Q: What is the target, and what is its binding site like?

A: It is a UPF0149 family protein from Alkalisalibacterium limincola, or possibly one domain of it. The site spans helices and loops, mixing hydrophobic side chains with many acidic ones and some basic ones.

Q: Here is the target sequence: MQDLPAHEAVAEDVRRKGLGVDASELHGLLAGYVCGGGQVTGSDWLGTVMLDEQAPRPAEGEALDTVFKATTGQLADADFGFALLLPHESQSLEQRAAGLLGWCRGFLGGFGLAAGAKPPLSEESAEALEDLGKIAGSQLSYDDPEGDEQALEEVAEFVRVAALLLHGDCVLGPARRRRLH

And here is the starting design, a minibinder of 69 residues: MKIFEFLSEERKKRLRKDFEELSELSEEMKKKGFDPKIVLEILAEGRYMFSEEEWEEYVEELLEILKER

The predicted pose of the binder on its target:
Amino acid sequence: MQDLPAHEAVAEDVRRKGLGVDASELHGLLAGYVCGGGQVTGSDWLGTVMLDEQAPRPAEGEALDTVFKATTGQLADADFGFALLLPHESQSLEQRAAGLLGWCRGFLGGFGLAAGAKPPLSEESAEALEDLGKIAGSQLSYDDPEGDEQALEEVAEFVRVAALLLHGDCVLGPARRRRLH
Amino acid sequence: MKIFEFLSEERKKRLRKDFEELSELSEEMKKKGFDPKIVLEILAEGRYMFSEEEWEEYVEELLEILKER
Repeated sequence: MQDLPAHEAVAEDVRRKGLGVDASELHGLLAGYVCGGGQVTGSDWLGTVMLDEQAPRPAEGEALDTVFKATTGQLADADFGFALLLPHESQSLEQRAAGLLGWCRGFLGGFGLAAGAKPPLSEESAEALEDLGKIAGSQLSYDDPEGDEQALEEVAEFVRVAALLLHGDCVLGPARRRRLH
Repeated sequence: MKIFEFLSEERKKRLRKDFEELSELSEEMKKKGFDPKIVLEILAEGRYMFSEEEWEEYVEELLEILKER
């Protein structure tokens, strides 16, 4: 199982490729597409999730290729080793929170693209999906620095778990049922 | 006021507890030699097939059995 590249390395590759999208949002987009049951390969994933046949194809070993390999491997990991691509902890709280909101926006877009309007979700996963929508649409004030740091960490973990549950419902459960006939 | 205050402590606690139970089950099943790939699929199917009450009972019984053996 491969680790995500540093957020800064992914952002640099995004800029070099002229993609015009935030790195956190792009990772969310990929993760949502995969969690929703979308089919995609390492060479064409940018074009697929961005709905742009003209998108660059990541070369083997580039940060965006590593993102694809890490994301798919981590979502399949039985130790739940899936991680969100978020700004480094040395960045301001405002920047890190914006990254998390962007990640959620990307996730919802990719998930909707792959799963469609009415995926067969458990009640808990449907509620989690609604919560992701509220997070993505938030307008935040930063009045309580210590409380805000704690809240950001807790909500980032909440988002991570929500993605894993949605992946279970849309990918893992259906795969098992198909094997059992 | 804290960011994300609209997301109640009860909601966050509930989701975290559910995930911690899944994580514990996965670990115990792997200790008993279950294929890690199949572990995730079994647990996902169980959560889909059971009501919340049935799931809680299933988790409690399964953990008891796995830890005894």

What kind of evidence is there for how its variants behave?

A: Every structure and change in binding here is a model's prediction for that variant, not a measurement.

Q: With the starting design as the current lead, what does L40I do in the binder's second helix?

A: L40 rests against the target's A78, F80 and L172. The substitution is predicted to destabilize the complex, so leucine stays. I40 still reaches A78 and L172 but loses F80, as does the binder's S26. Branching closer to the backbone probably fits this patch less well.

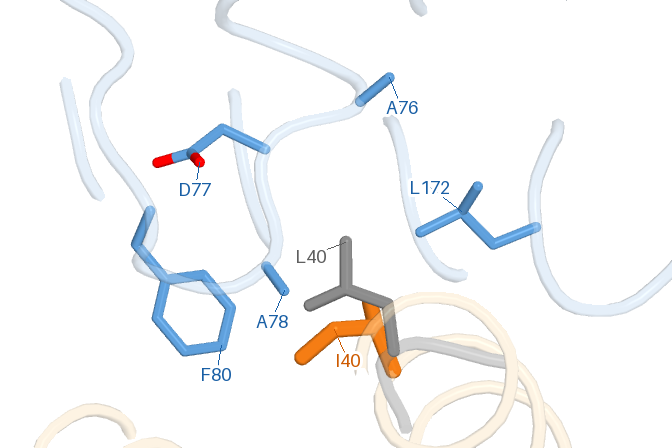
L40I near the target's A78, F80 and L172, with the old side chain gray, the new one orange and target residues blue. Each close-up shows one of several predicted models, with close polar atoms joined by dashes; the text goes by what most predictions agree on, which may be fewer bonds.

Q: How about reversing a charge in the first helix with E9R?

A: E9 lies close to a like charge, the target's E154. This design scores below the current lead and is dropped. R9 finds no lasting partner, and although the binder's R47 gains a hydrogen bond to target S125, the backbone of its I3 loses one to target D148. Removing the repulsion apparently does not make up for the shifts elsewhere.

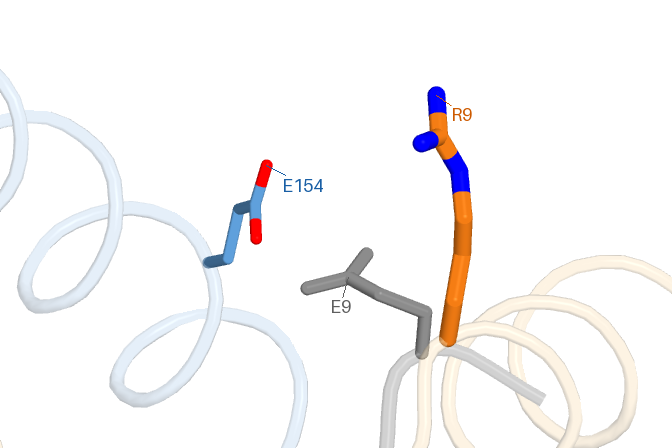
E9R beside the target's E154.

Q: What happens with R47Q, in the second helix?

A: R47 only grazes the target's E124 and L165. Glutamine is strongly disfavored by the calculation and is not kept. The binder can no longer be placed with confidence, so its new contacts are unknown. The positive charge may matter near this acidic surface more than the light contact suggests.

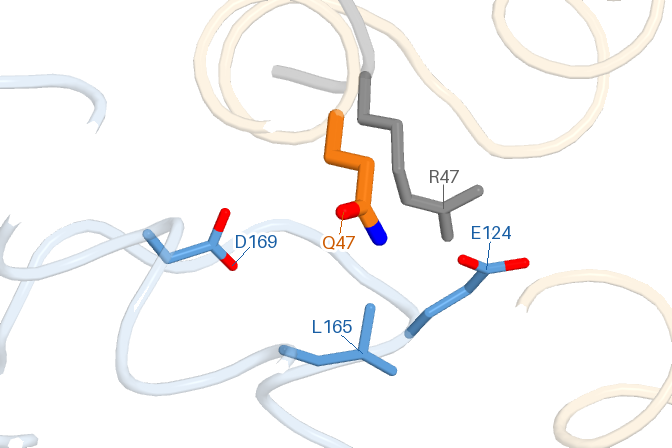
R47Q with the target's E124, L165 and D169.

Q: And F6Y, in the binder's N-terminal loop?

A: F6 lies against the target's K134 and I135. Adding a hydroxyl is predicted to be damaging, and phenylalanine remains. Y6 keeps both contacts and hydrogen bonds to the backbone of I135, but the binder's I3 loses its packing and hydrogen bond with target D148. The new bond may come at the price of displacing the loop.

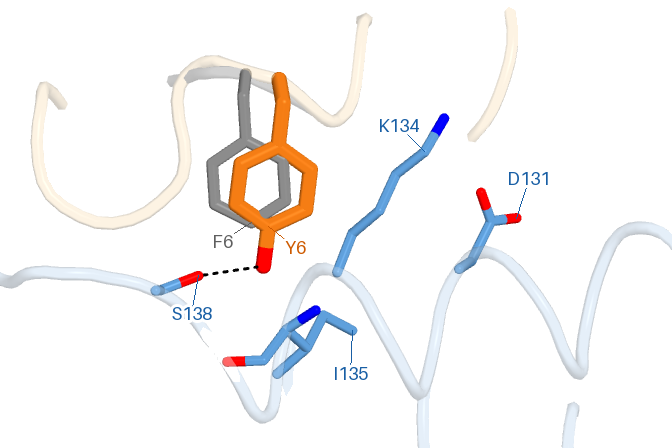
F6Y among the target's D131, K134, I135 and S138.

Q: What does F19M do in the first helix?

A: F19 meets a hydrophobic patch formed by the target's F80, V161 and L164. Methionine is predicted to stabilize the complex greatly, and this design becomes the current lead. M19 touches the same residues, while the binder's L15 gains target A162 and its L40 gains target A76, though some other packing is lost. A flexible side chain plausibly lets both helices settle better than a rigid ring does.

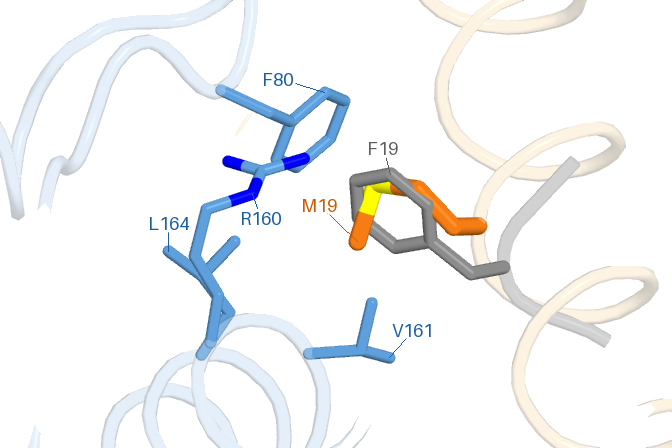
F19M with the target's F80, R160, V161 and L164.

Q: What about two substitutions together, F4Y+K30L?

A: In the binder's loop, F4 nestles among the target's L100, L101, I135, L140 and V155. K30, in the first helix, forms a salt bridge with target D79. The pair scores far below the current lead, and neither is kept. Y4 now lies against target E154 and V155, and L30 touches target A78 with no salt bridge. A hydroxyl probably suits the greasy pocket poorly, but the blame cannot be divided between the substitutions.

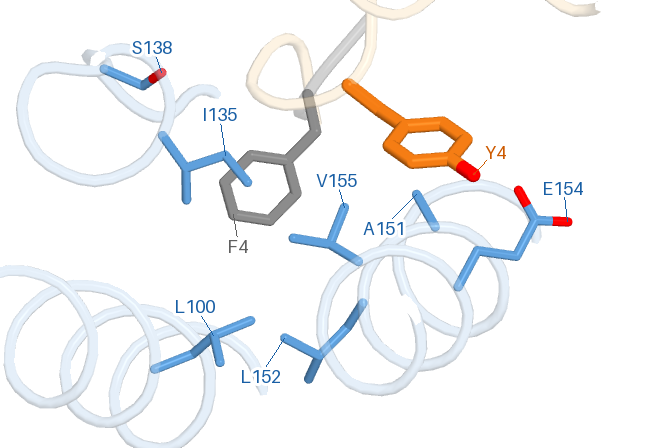
F4Y with target residues including L100, I135, E154 and V155.

Q: How does F50K fare?

A: F50 sits in the loop after the binder's second helix, with no persistent contact with the target. Lysine is predicted to be very damaging here, so the current lead stands. K50 has no target partner either. The binder's Y48 gains target D169, while its F4 loses target L100 and its I3 loses the hydrogen bond to D148. The contacts do not explain how the effect travels so far.

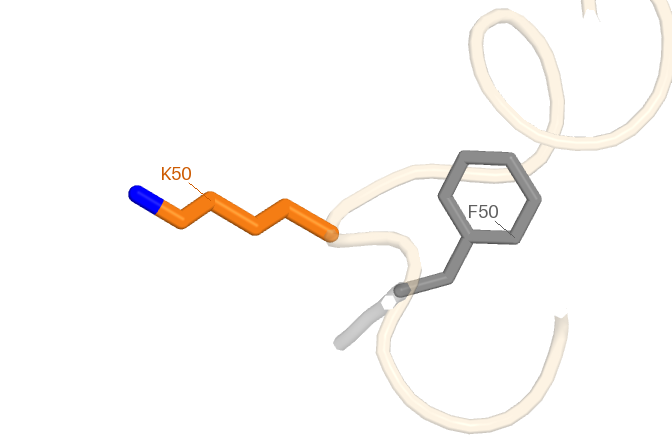
F50K, with no target residue close enough to be drawn.

Q: What about D18T, in the first helix?

A: D18 holds its negative charge near the target's E124. Threonine is favored by the calculation, making D18T+F19M the current lead. T18 hydrogen bonds to E124 and packs against both it and target L165. The likely benefit is that repulsion gives way to a hydroxyl suited to the acid and a methyl suited to the leucine.

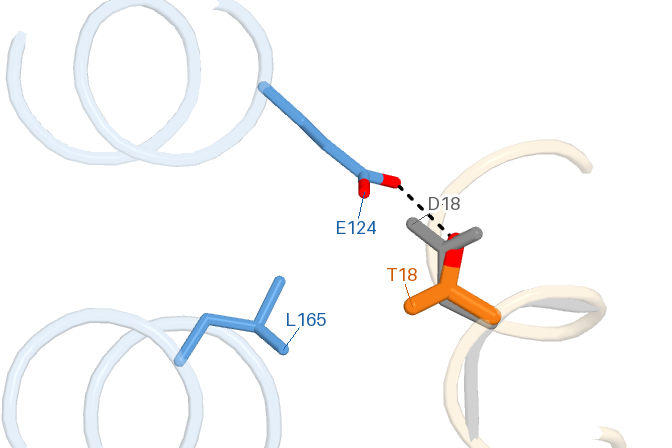
D18T beside the target's E124 and L165.

Q: And M49Q, at the end of the second helix?

A: M49 does not consistently touch the target. Glutamine is predicted to be tolerated, with essentially no change, and is not carried forward. Q49 also makes no lasting contact, though the neighboring Y48 picks up target R177. The position probably contributes little to the interface.

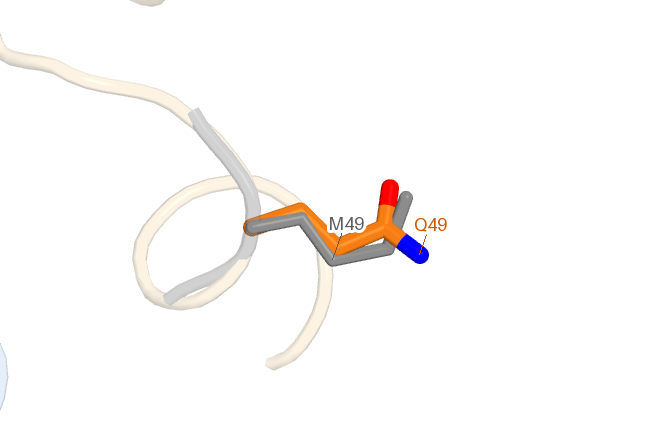
M49Q, with no target residue within drawing range.

Q: What does E21G do?

A: E21 is in the binder's first helix and has no regular partner on the target. Glycine is predicted to destabilize the complex severely, so glutamate stays. G21 has no partner either, but the N-terminal loop rearranges: M1 takes up the target's D148, while I3 loses its hydrogen bond there and its contact with target Y142. Glycine tends to weaken helices, which might disturb how this one positions the loop.

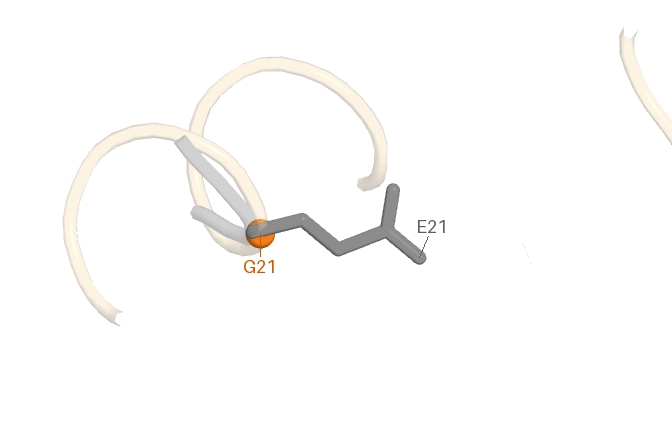
E21G, with no target residue near enough to show.

Q: Back at position 40, what happens with L40A?

A: In the current lead, L40 touches the target's A76, A78, F80 and L172. Alanine is disfavored by the calculation and is set aside. A40 reaches only A78, which the binder's V39 now touches too. Taken with L40I, this suggests that the patch needs both the size and the shape of leucine.

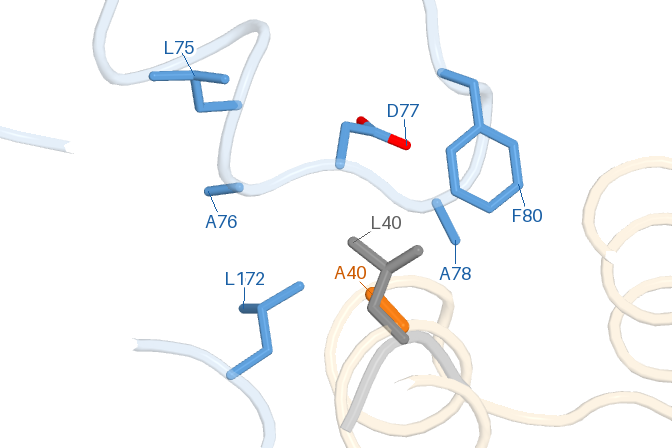
L40A with target residues including A76, A78, F80 and L172.

Q: How about A44T, one turn along that helix?

A: A44 sits against the target's G168 and L172. The design scores far below the current lead, and alanine is retained. T44 has the same partners, but the binder's E41 loses its packing with target A175, and its I42 with target R176. A glycine lets helices approach closely, so a larger, branched side chain may wedge them apart.

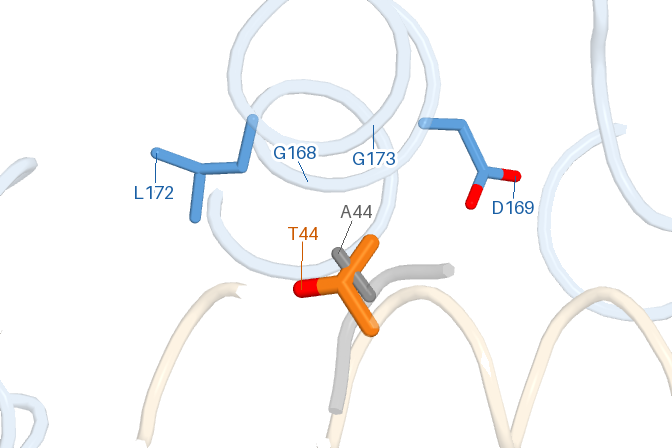
A44T facing the target's G168, D169, L172 and G173.

Q: What comes of G46A+F50K?

A: Neither G46, in the binder's second helix, nor F50, in the following loop, keeps up any contact with the target. Together the substitutions are predicted to be advantageous, and both join the current lead. The new residues also stay off the target, but Y48, between them, gains target S122 and D169.

Alanine may steady the helix that presents Y48. F50K alone is strongly disfavored, which hints at a role for G46A, but that design also lacks D18T, and G46A never appears alone. The gain therefore belongs to the pair.

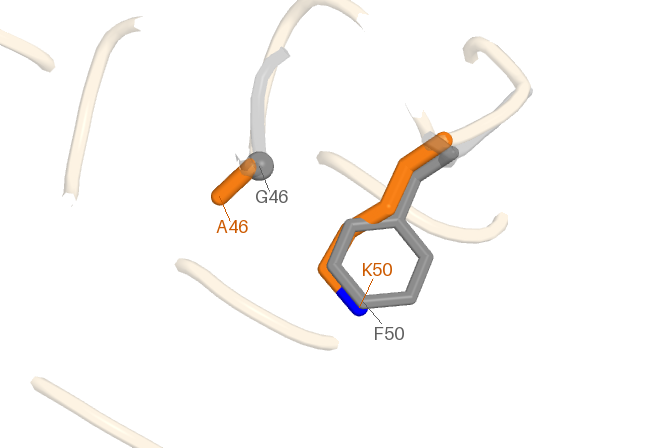
G46A+F50K, with no target residue close enough to appear.

Q: What does L7F do in the N-terminal loop?

A: L7 packs against the target's D131, V155 and F158. Phenylalanine is predicted to destabilize the complex and is not adopted. F7 trades V155 for target I135, while the binder's I3 loses target Y142 and its hydrogen bond to D148, which M1 engages instead. The larger ring seems to shift the loop's position.

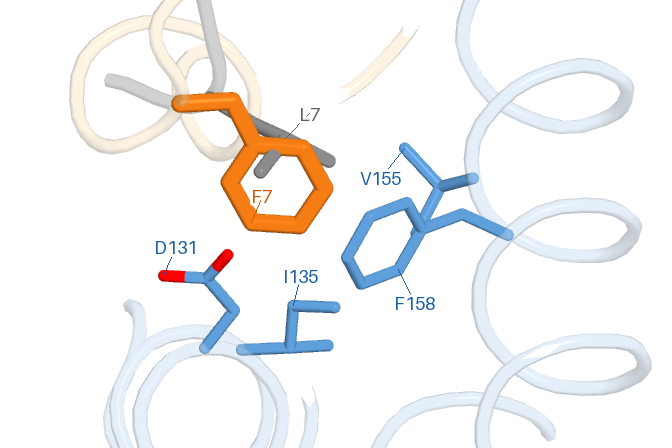
L7F among the target's D131, I135, V155 and F158.

Q: And R14V, in the first helix?

A: R14 forms a salt bridge with the target's E127. The design scores about level with the current lead, which stays unchanged. V14 loses the bridge and merely brushes target E124. That charge pair presumably adds little, as is common when water competes for both partners.

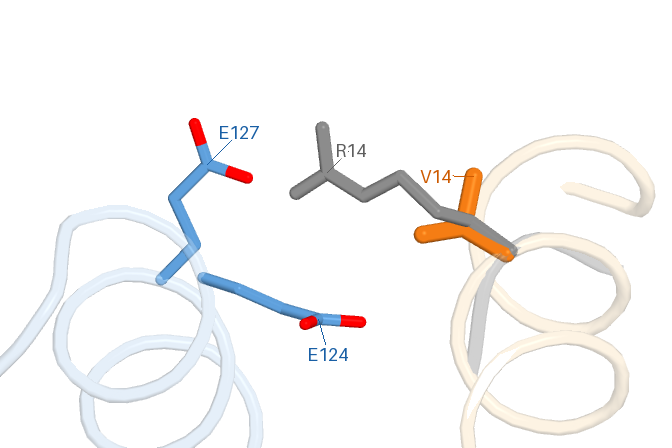
R14V near the target's E124 and E127.

Q: Which design comes out best overall?

A: The one carrying D18T+F19M+G46A+F50K. It scores far above the starting design, and its interface is predicted with confidence.

Its sequence is: MKIFEFLSEERKKRLRKTMEELSELSEEMKKKGFDPKIVLEILAEARYMKSEEEWEEYVEELLEILKER

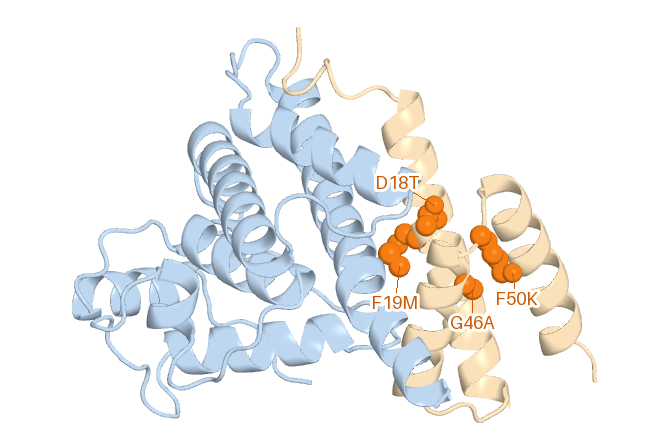
The whole final complex, with the target pale blue, the binder pale orange and the side chains that differ from the start as orange spheres.

Q: So what does this target want from a binder?

A: In the binder's N-terminal loop, the predictions favor hydrophobic I3, F4, F6 and L7, with F4 deep in the pocket around target L100 and I135. Designs that add a hydroxyl or bulk there are disfavored, and losing the hydrogen bond from I3's backbone to target D148 is a recurring feature of lower-scoring designs.

Along the first helix, they favor L15 and a flexible M19 against the hydrophobic surface around target V161, and a neutral hydrogen bonder, T18, beside target E124. In the second helix, they favor leucine at 40, a small side chain at 44 and arginine at 47, which in the final model forms salt bridges with target E124 and D169. The binder's E41 and E45 pair with target R179 and R176, though neither is varied.

Away from the interface, the predictions favor A46 together with K50, and argue against glycine at 21. They also caution against judging by charge pairs alone: giving up the binder's R14 salt bridge is tolerated, whereas turning its seemingly repelled E9 into arginine is predicted to be damaging.